Residue replacements in a minibinder against a bacterial thioesterase

The target was a bacterial thioesterase, with this sequence: MTHFDLCPDTGLAITPPMAVRPEMIDYNGHVNVAFYVKLFDEGLDILFDKIGLSETYIRTRNMSFFALEAHVRYLREVHLGDEVQMRLRVLDLDPKRIHYWMELVHAKERWLSATMESISIHMDMATRRPAPFPDDIMGRLEAWYATTADQPRPEGVGQVIGIRRKPA

The starting binder had this sequence: GAEAEAIRRARQASLDALDWGIENAEEPEDVEELKKAKQEMLDAIKAGKKMRSLFFFKTKDGEIVAKVRSEPKSKDDDDQ

All structures and binding outcomes described here were predicted by computation, and none was measured.

The first mutant changed binder Arg52 to Glu, Leu54 to Ile and Phe56 to His, and it ranked far worse than the starting design. These residues of the binder's first strand had formed backbone hydrogen bonds with target Leu6, Phe4 and Thr2, respectively, pairing one strand with the other. Leu54 and Phe56 had also covered a largely nonpolar target surface that included Phe4, Leu6, Ile51 and Ala143. The mutant could not be placed reliably on the target, and no single replacement could be blamed.

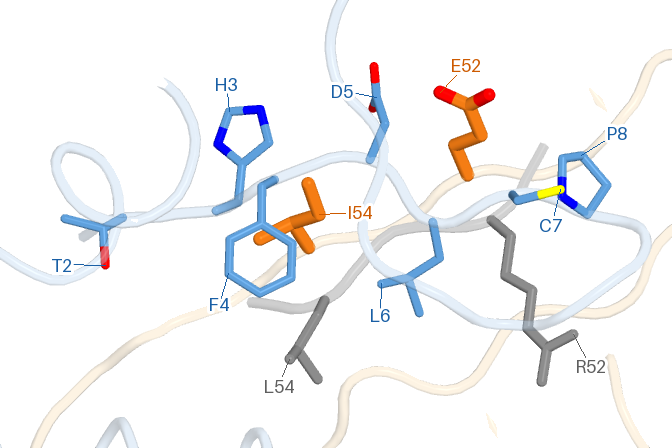
Arg52 to Glu and Leu54 to Ile, overlaid on the earlier design's pose, with old side chains in gray, new ones in orange and target Thr2 through Pro8 in blue. Only one of the repeated predictions is pictured each time, with dashes for its possible hydrogen bonds; the text goes by what most predictions agree on, which may be fewer bonds.

Changing binder Ser53 to Tyr and Phe57 to Thr also ranked far worse than the start. Both sat on the first strand, where Ser53 had only grazed target Phe4, Asp5 and Leu6, and Phe57 had made no lasting contact. Those sparse contacts did not explain the drop, and no dependable complex was predicted for the mutant.

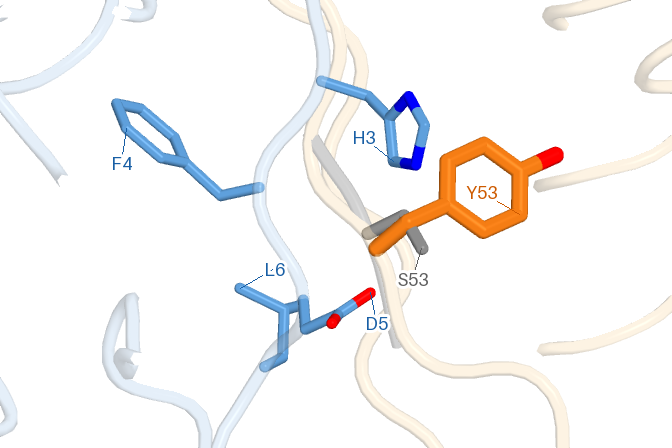
Ser53 to Tyr, beside target His3, Phe4, Asp5 and Leu6.

Binder Phe56 to Met, made alone, ranked better and became the running best. Met56 kept the backbone hydrogen bond to target Thr2 and still lay against Thr2, Phe4, Arg140 and Ala143, but it exchanged contact with Ile51 for Trp144. Elsewhere, binder Phe57 now reached target Met1, and binder Val68 reached target Leu6. The flexible, nonpolar methionine may have fitted between the target's strand and helix more easily than a rigid ring.

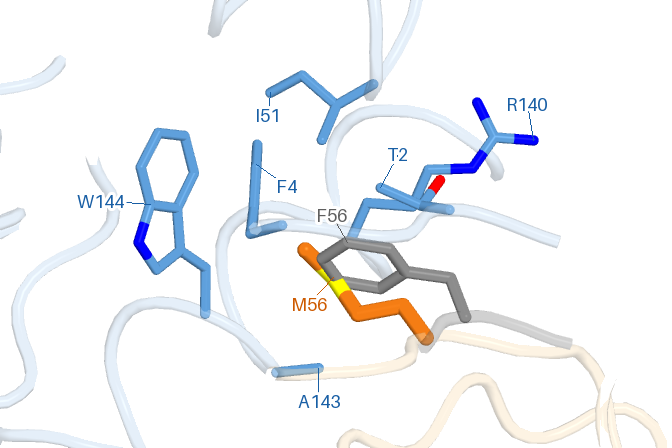
Phe56 to Met, among target Thr2, Phe4, Ile51, Arg140, Ala143 and Trp144.

With Met56 carried forward, binder Ser53 to Glu ranked worse. Where serine had brushed target His3 through Leu6, glutamate put a negative charge near target Asp5, which suggested repulsion. Binder Arg52 also lost its hydrogen bond to the backbone of target Pro8 and its contact with Gly11.

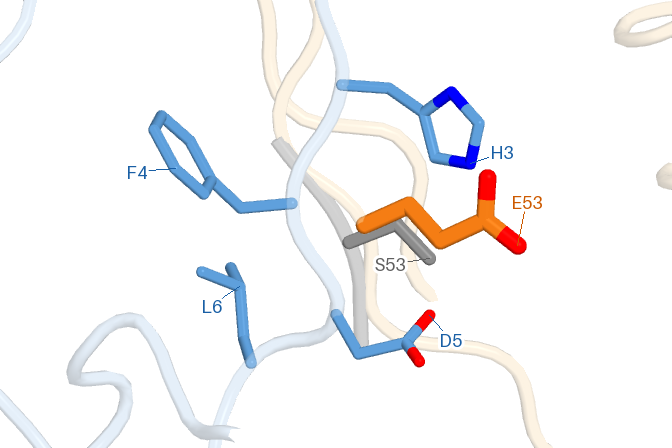
Ser53 to Glu, with target His3 through Leu6.

The next mutant, binder Ser53 to Val, ranked far worse than the running best. Serine's light contact with the target strand gave way to a complex too uncertain to interpret. Valine usually suits a strand, so the result hinted that serine's small size or hydroxyl mattered more here than strand preference.

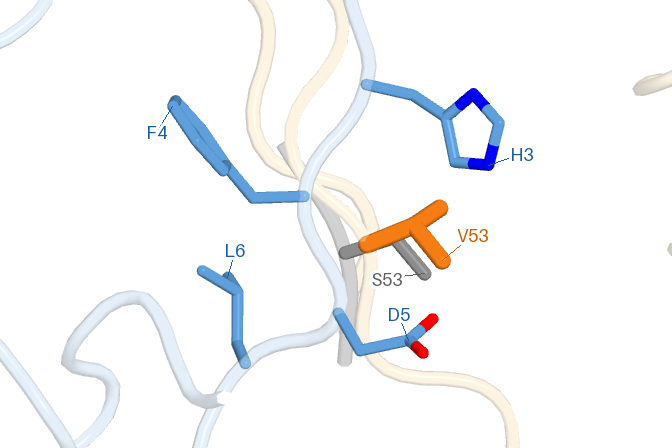
Ser53 to Val, alongside target His3, Phe4, Asp5 and Leu6.

Binder Ser53 to Lys ranked worse. Lysine skimmed the same target residues as serine, gaining no salt bridge with Asp5, while binder Arg52 lost contact with target Gly11. Since both charges had lowered the ranking, repulsion alone could not account for this position, and a preference for a small polar residue seemed more likely.

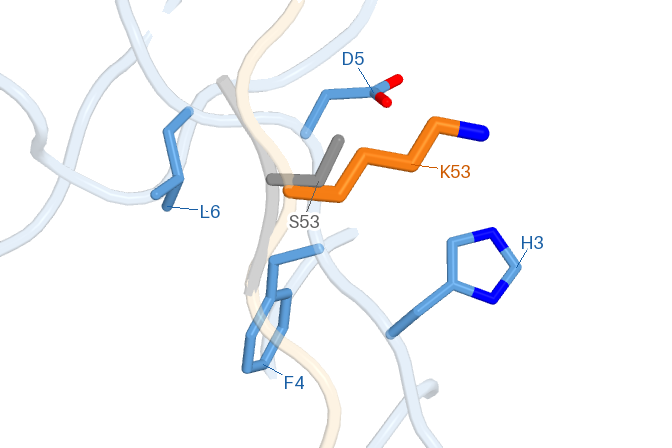
Ser53 to Lys, next to target His3 through Leu6.

Combining binder Met56 to Ala with Arg69 to Trp gave a mutant that ranked far worse. Met56 had reached from target Thr2 and Phe4 across to Arg140, Ala143 and Trp144, whereas Arg69, on the second strand, had scarcely met target His3. No trustworthy arrangement emerged for the mutant. Alanine was plausibly too short to fill the space left by methionine, although its effect could not be separated from that of the tryptophan.

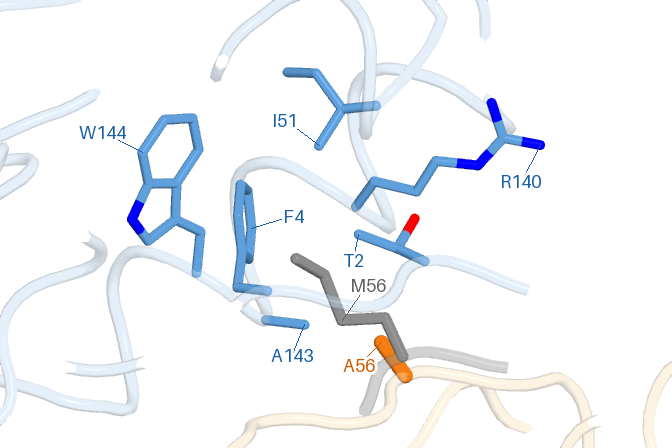
Met56 to Ala, with target Thr2, Phe4, Ile51, Arg140, Ala143 and Trp144.

A mutant carrying binder Asp30 to Ala, Met56 to Phe and Ile64 to Gly ranked far worse. In the second helix, Ala30 still touched target Met1 but could not supply aspartate's hydrogen bond to its backbone. Phe56 regained target Ile51 at the expense of Trp144. On the second strand, Gly64 gave up isoleucine's contacts with target Asp136, Gly139 and Arg140. Binder Leu54 also slipped off target Leu6, among other losses, and new salt bridges from binder Lys50 to target Asp9 and from binder Glu63 to target Arg140 did not compensate. The return to phenylalanine probably contributed, given the earlier single replacement, but the share of each change was unresolved.

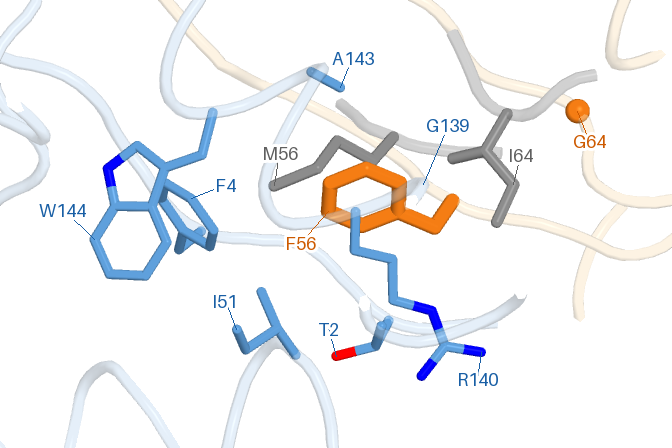
Met56 to Phe and Ile64 to Gly, with target residues including Phe4, Ile51, Gly139, Arg140 and Trp144.

Binder Ser53 to Asn, Met56 to Phe and Lys67 to Tyr together ranked far worse too. Lys67, on the second strand, had held no persistent contact, and the mutant's position on the target was uncertain. Losing the small serine beside the target strand and the methionine against target Trp144 were both plausible causes.

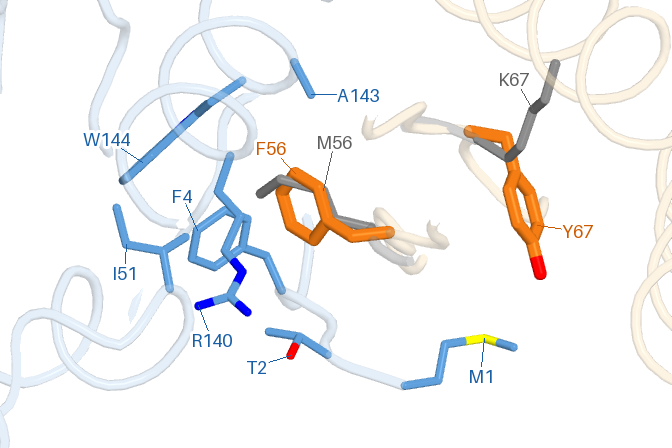
Met56 to Phe and Lys67 to Tyr, with target residues including Met1, Phe4, Ile51 and Trp144.

Changing binder Asp30 to Asn, Ile64 to Thr and Gln80 to Glu left the ranking about the same, and the replacements were not kept. Asn30 preserved both the contact with target Met1 and the hydrogen bond to its backbone, suggesting that this position did not need a charge. Thr64 stayed against target Gly139 and Arg140 but lost Asp136. At the binder's tail, Glu80 gave up only a faint contact with target Asp9.

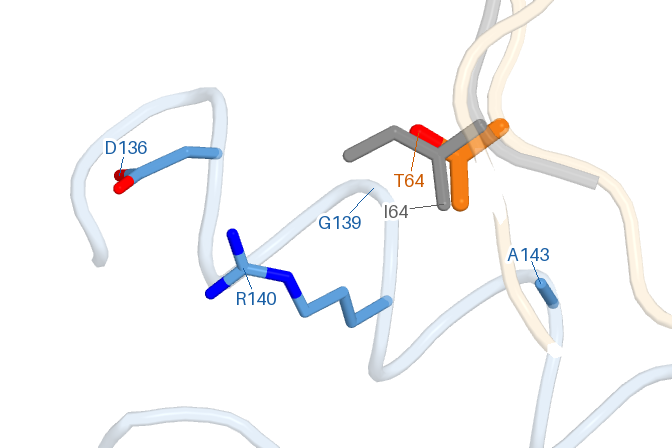
Ile64 to Thr, beside target Asp136, Gly139, Arg140 and Ala143.

The mutant with binder Glu33 to Gln and Lys50 to Glu ranked better and became the running best, adding both replacements to Met56. Gln33, in the second helix, rested against target Met1 as glutamate had, and Glu50, in a loop, kept lysine's contact with target Pro8. Binder Phe57 drew back from target Met1. These contacts did not explain the gain, and neither replacement was tested alone.

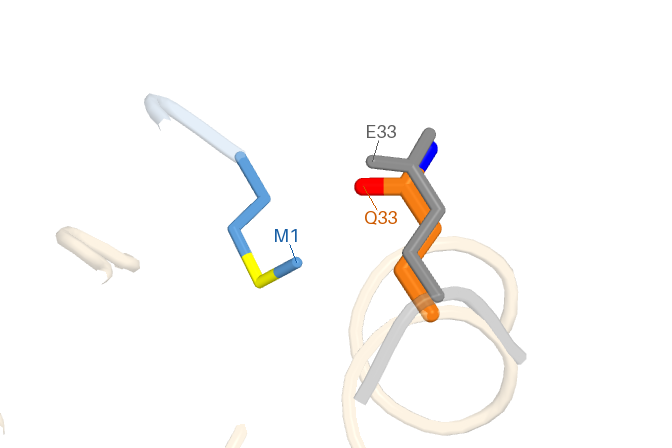
Glu33 to Gln, next to target Met1.

On that background, binder Gln33 to Phe, Leu54 to Arg and Phe57 to Met ranked far worse. Gln33 had lain against target Met1, which Phe57 only brushed, while Leu54 had nestled among target Phe4, Leu6 and Thr147. The prediction settled on no clear complex. A charged arginine at leucine's mostly nonpolar site was a likely liability, though the other replacements could have contributed.

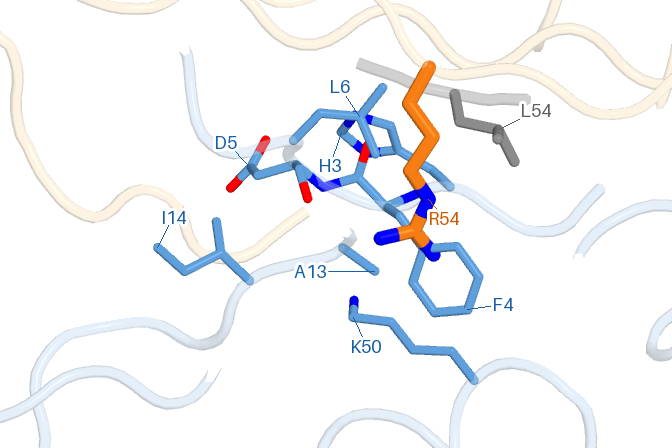
Leu54 to Arg, overlaid on the earlier design's pose, with target His3 through Leu6, Ala13, Ile14 and Lys50.

Binder Glu5 to Arg ranked about level with the running best and was not carried forward. Neither side chain made a lasting target contact from this position in the first helix, which probably explained why reversing the charge mattered so little.

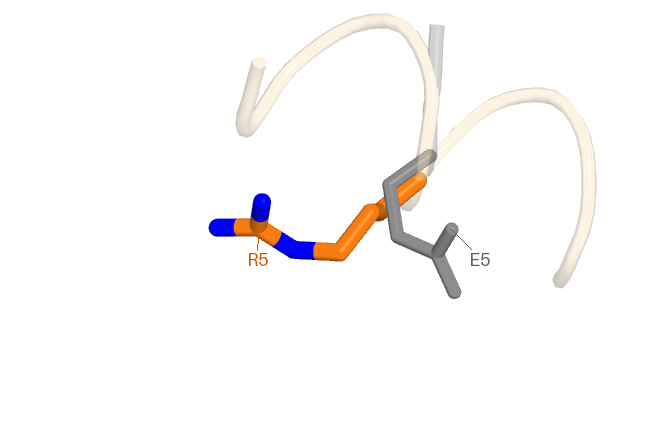
Glu5 to Arg, with no target residue near enough to be drawn.

Changing binder Leu34 to Tyr and Leu54 to Asp ranked far worse. Leu34, in the second helix, had pressed against target Met1, and Leu54 against target Phe4, Leu6 and Thr147. The new contacts could not be modelled with confidence. A charge at position 54 again seemed poorly suited to that surface, but a bulkier residue beside target Met1 might also have interfered.

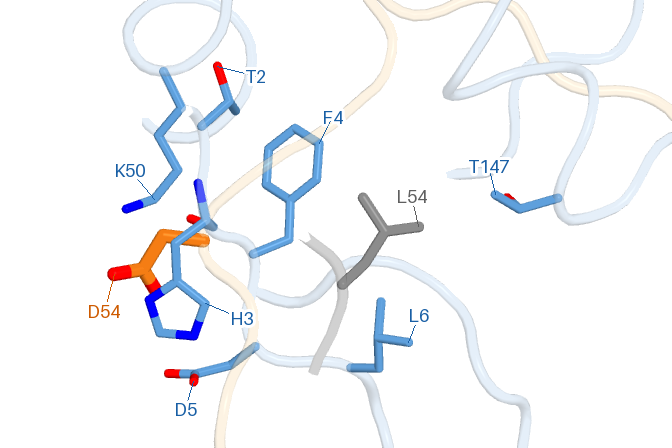
Leu54 to Asp, overlaid on the earlier design's pose, with target Thr2 through Leu6, Lys50 and Thr147.

A mutant combining binder Leu42 to Lys, Arg52 to Ile and Ile64 to Gly ranked far better and became the running best. Position 42, in the second helix, had no stable target contact before or after. Ile52 kept the backbone pairing with target Leu6 and lay against Leu6 and Pro8, giving up arginine's hydrogen bond to Pro8 and its contact with Gly11. Gly64 lost touch with the target helix, but neighbouring binder Glu63 now met Gly139 and Arg140 there, and binder Ser53 gained a hydrogen bond to target His3. Meanwhile, binder Met56, Ala66 and Val68 lost their contacts with target Phe4, Ala143 and Leu6, respectively. Isoleucine may have suited its nonpolar neighbours better than arginine, but no replacement was isolated. Gly64 had also appeared in a mutant that ranked far worse, so it could not be judged helpful in itself.

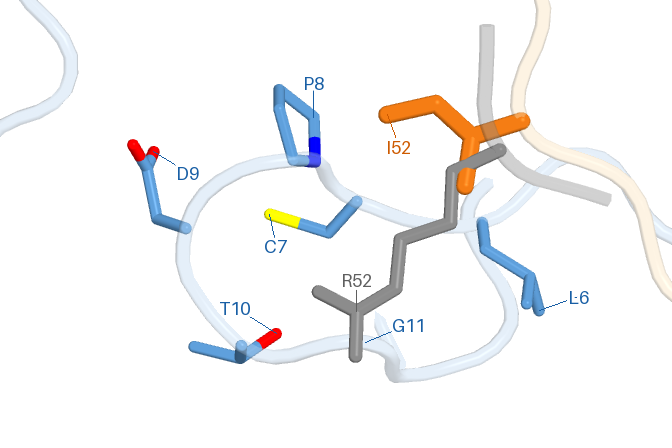
Arg52 to Ile, beside target Leu6 through Gly11.

That mutant was the best design overall and ranked far better than the start, with a confidently predicted interface. It carried Glu33 to Gln, Leu42 to Lys, Lys50 to Glu, Arg52 to Ile, Phe56 to Met and Ile64 to Gly.

Its sequence was: GAEAEAIRRARQASLDALDWGIENAEEPEDVEQLKKAKQEMKDAIKAGKEMISLFMFKTKDGEGVAKVRSEPKSKDDDDQ

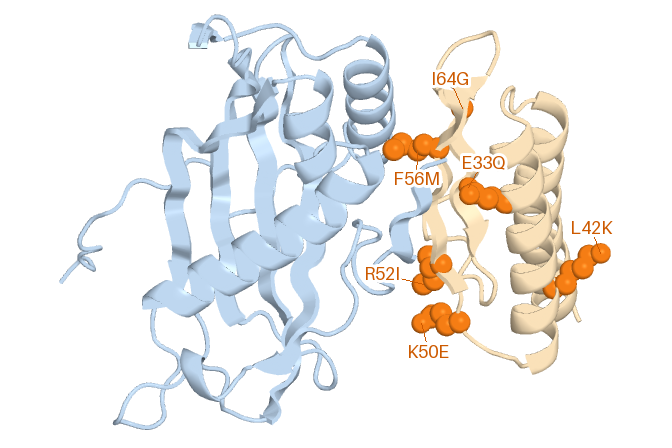
The whole final complex, with the target in pale blue, the binder in pale orange and side chains that differ from the start as orange spheres.

Taken together, the predictions favored a binder strand paired with the target's N-terminal strand, with backbone hydrogen bonds from binder positions 52, 54 and 56 to target Leu6, Phe4 and Thr2. The favored side chains there were nonpolar: isoleucine at 52 against target Leu6 and Pro8, leucine at 54 against Phe4, Leu6 and Thr147, and methionine at 56 reaching Arg140, Ala143 and Trp144. Of these, only methionine was supported by a single replacement. A small serine was preferred at 53. Around target Met1, the best design kept a hydrogen-bonding side chain at binder position 30, where Asp or Asn seemed to serve, along with Gln33, Leu34 and Phe55. Its second strand added Glu63 against the target helix and Lys67 against target Leu6, with no need for a large side chain at 64. The predictions disfavored larger or charged residues at 53 and, on the weaker evidence of combined replacements, a charge at 54 or a very short or polar side chain at 56.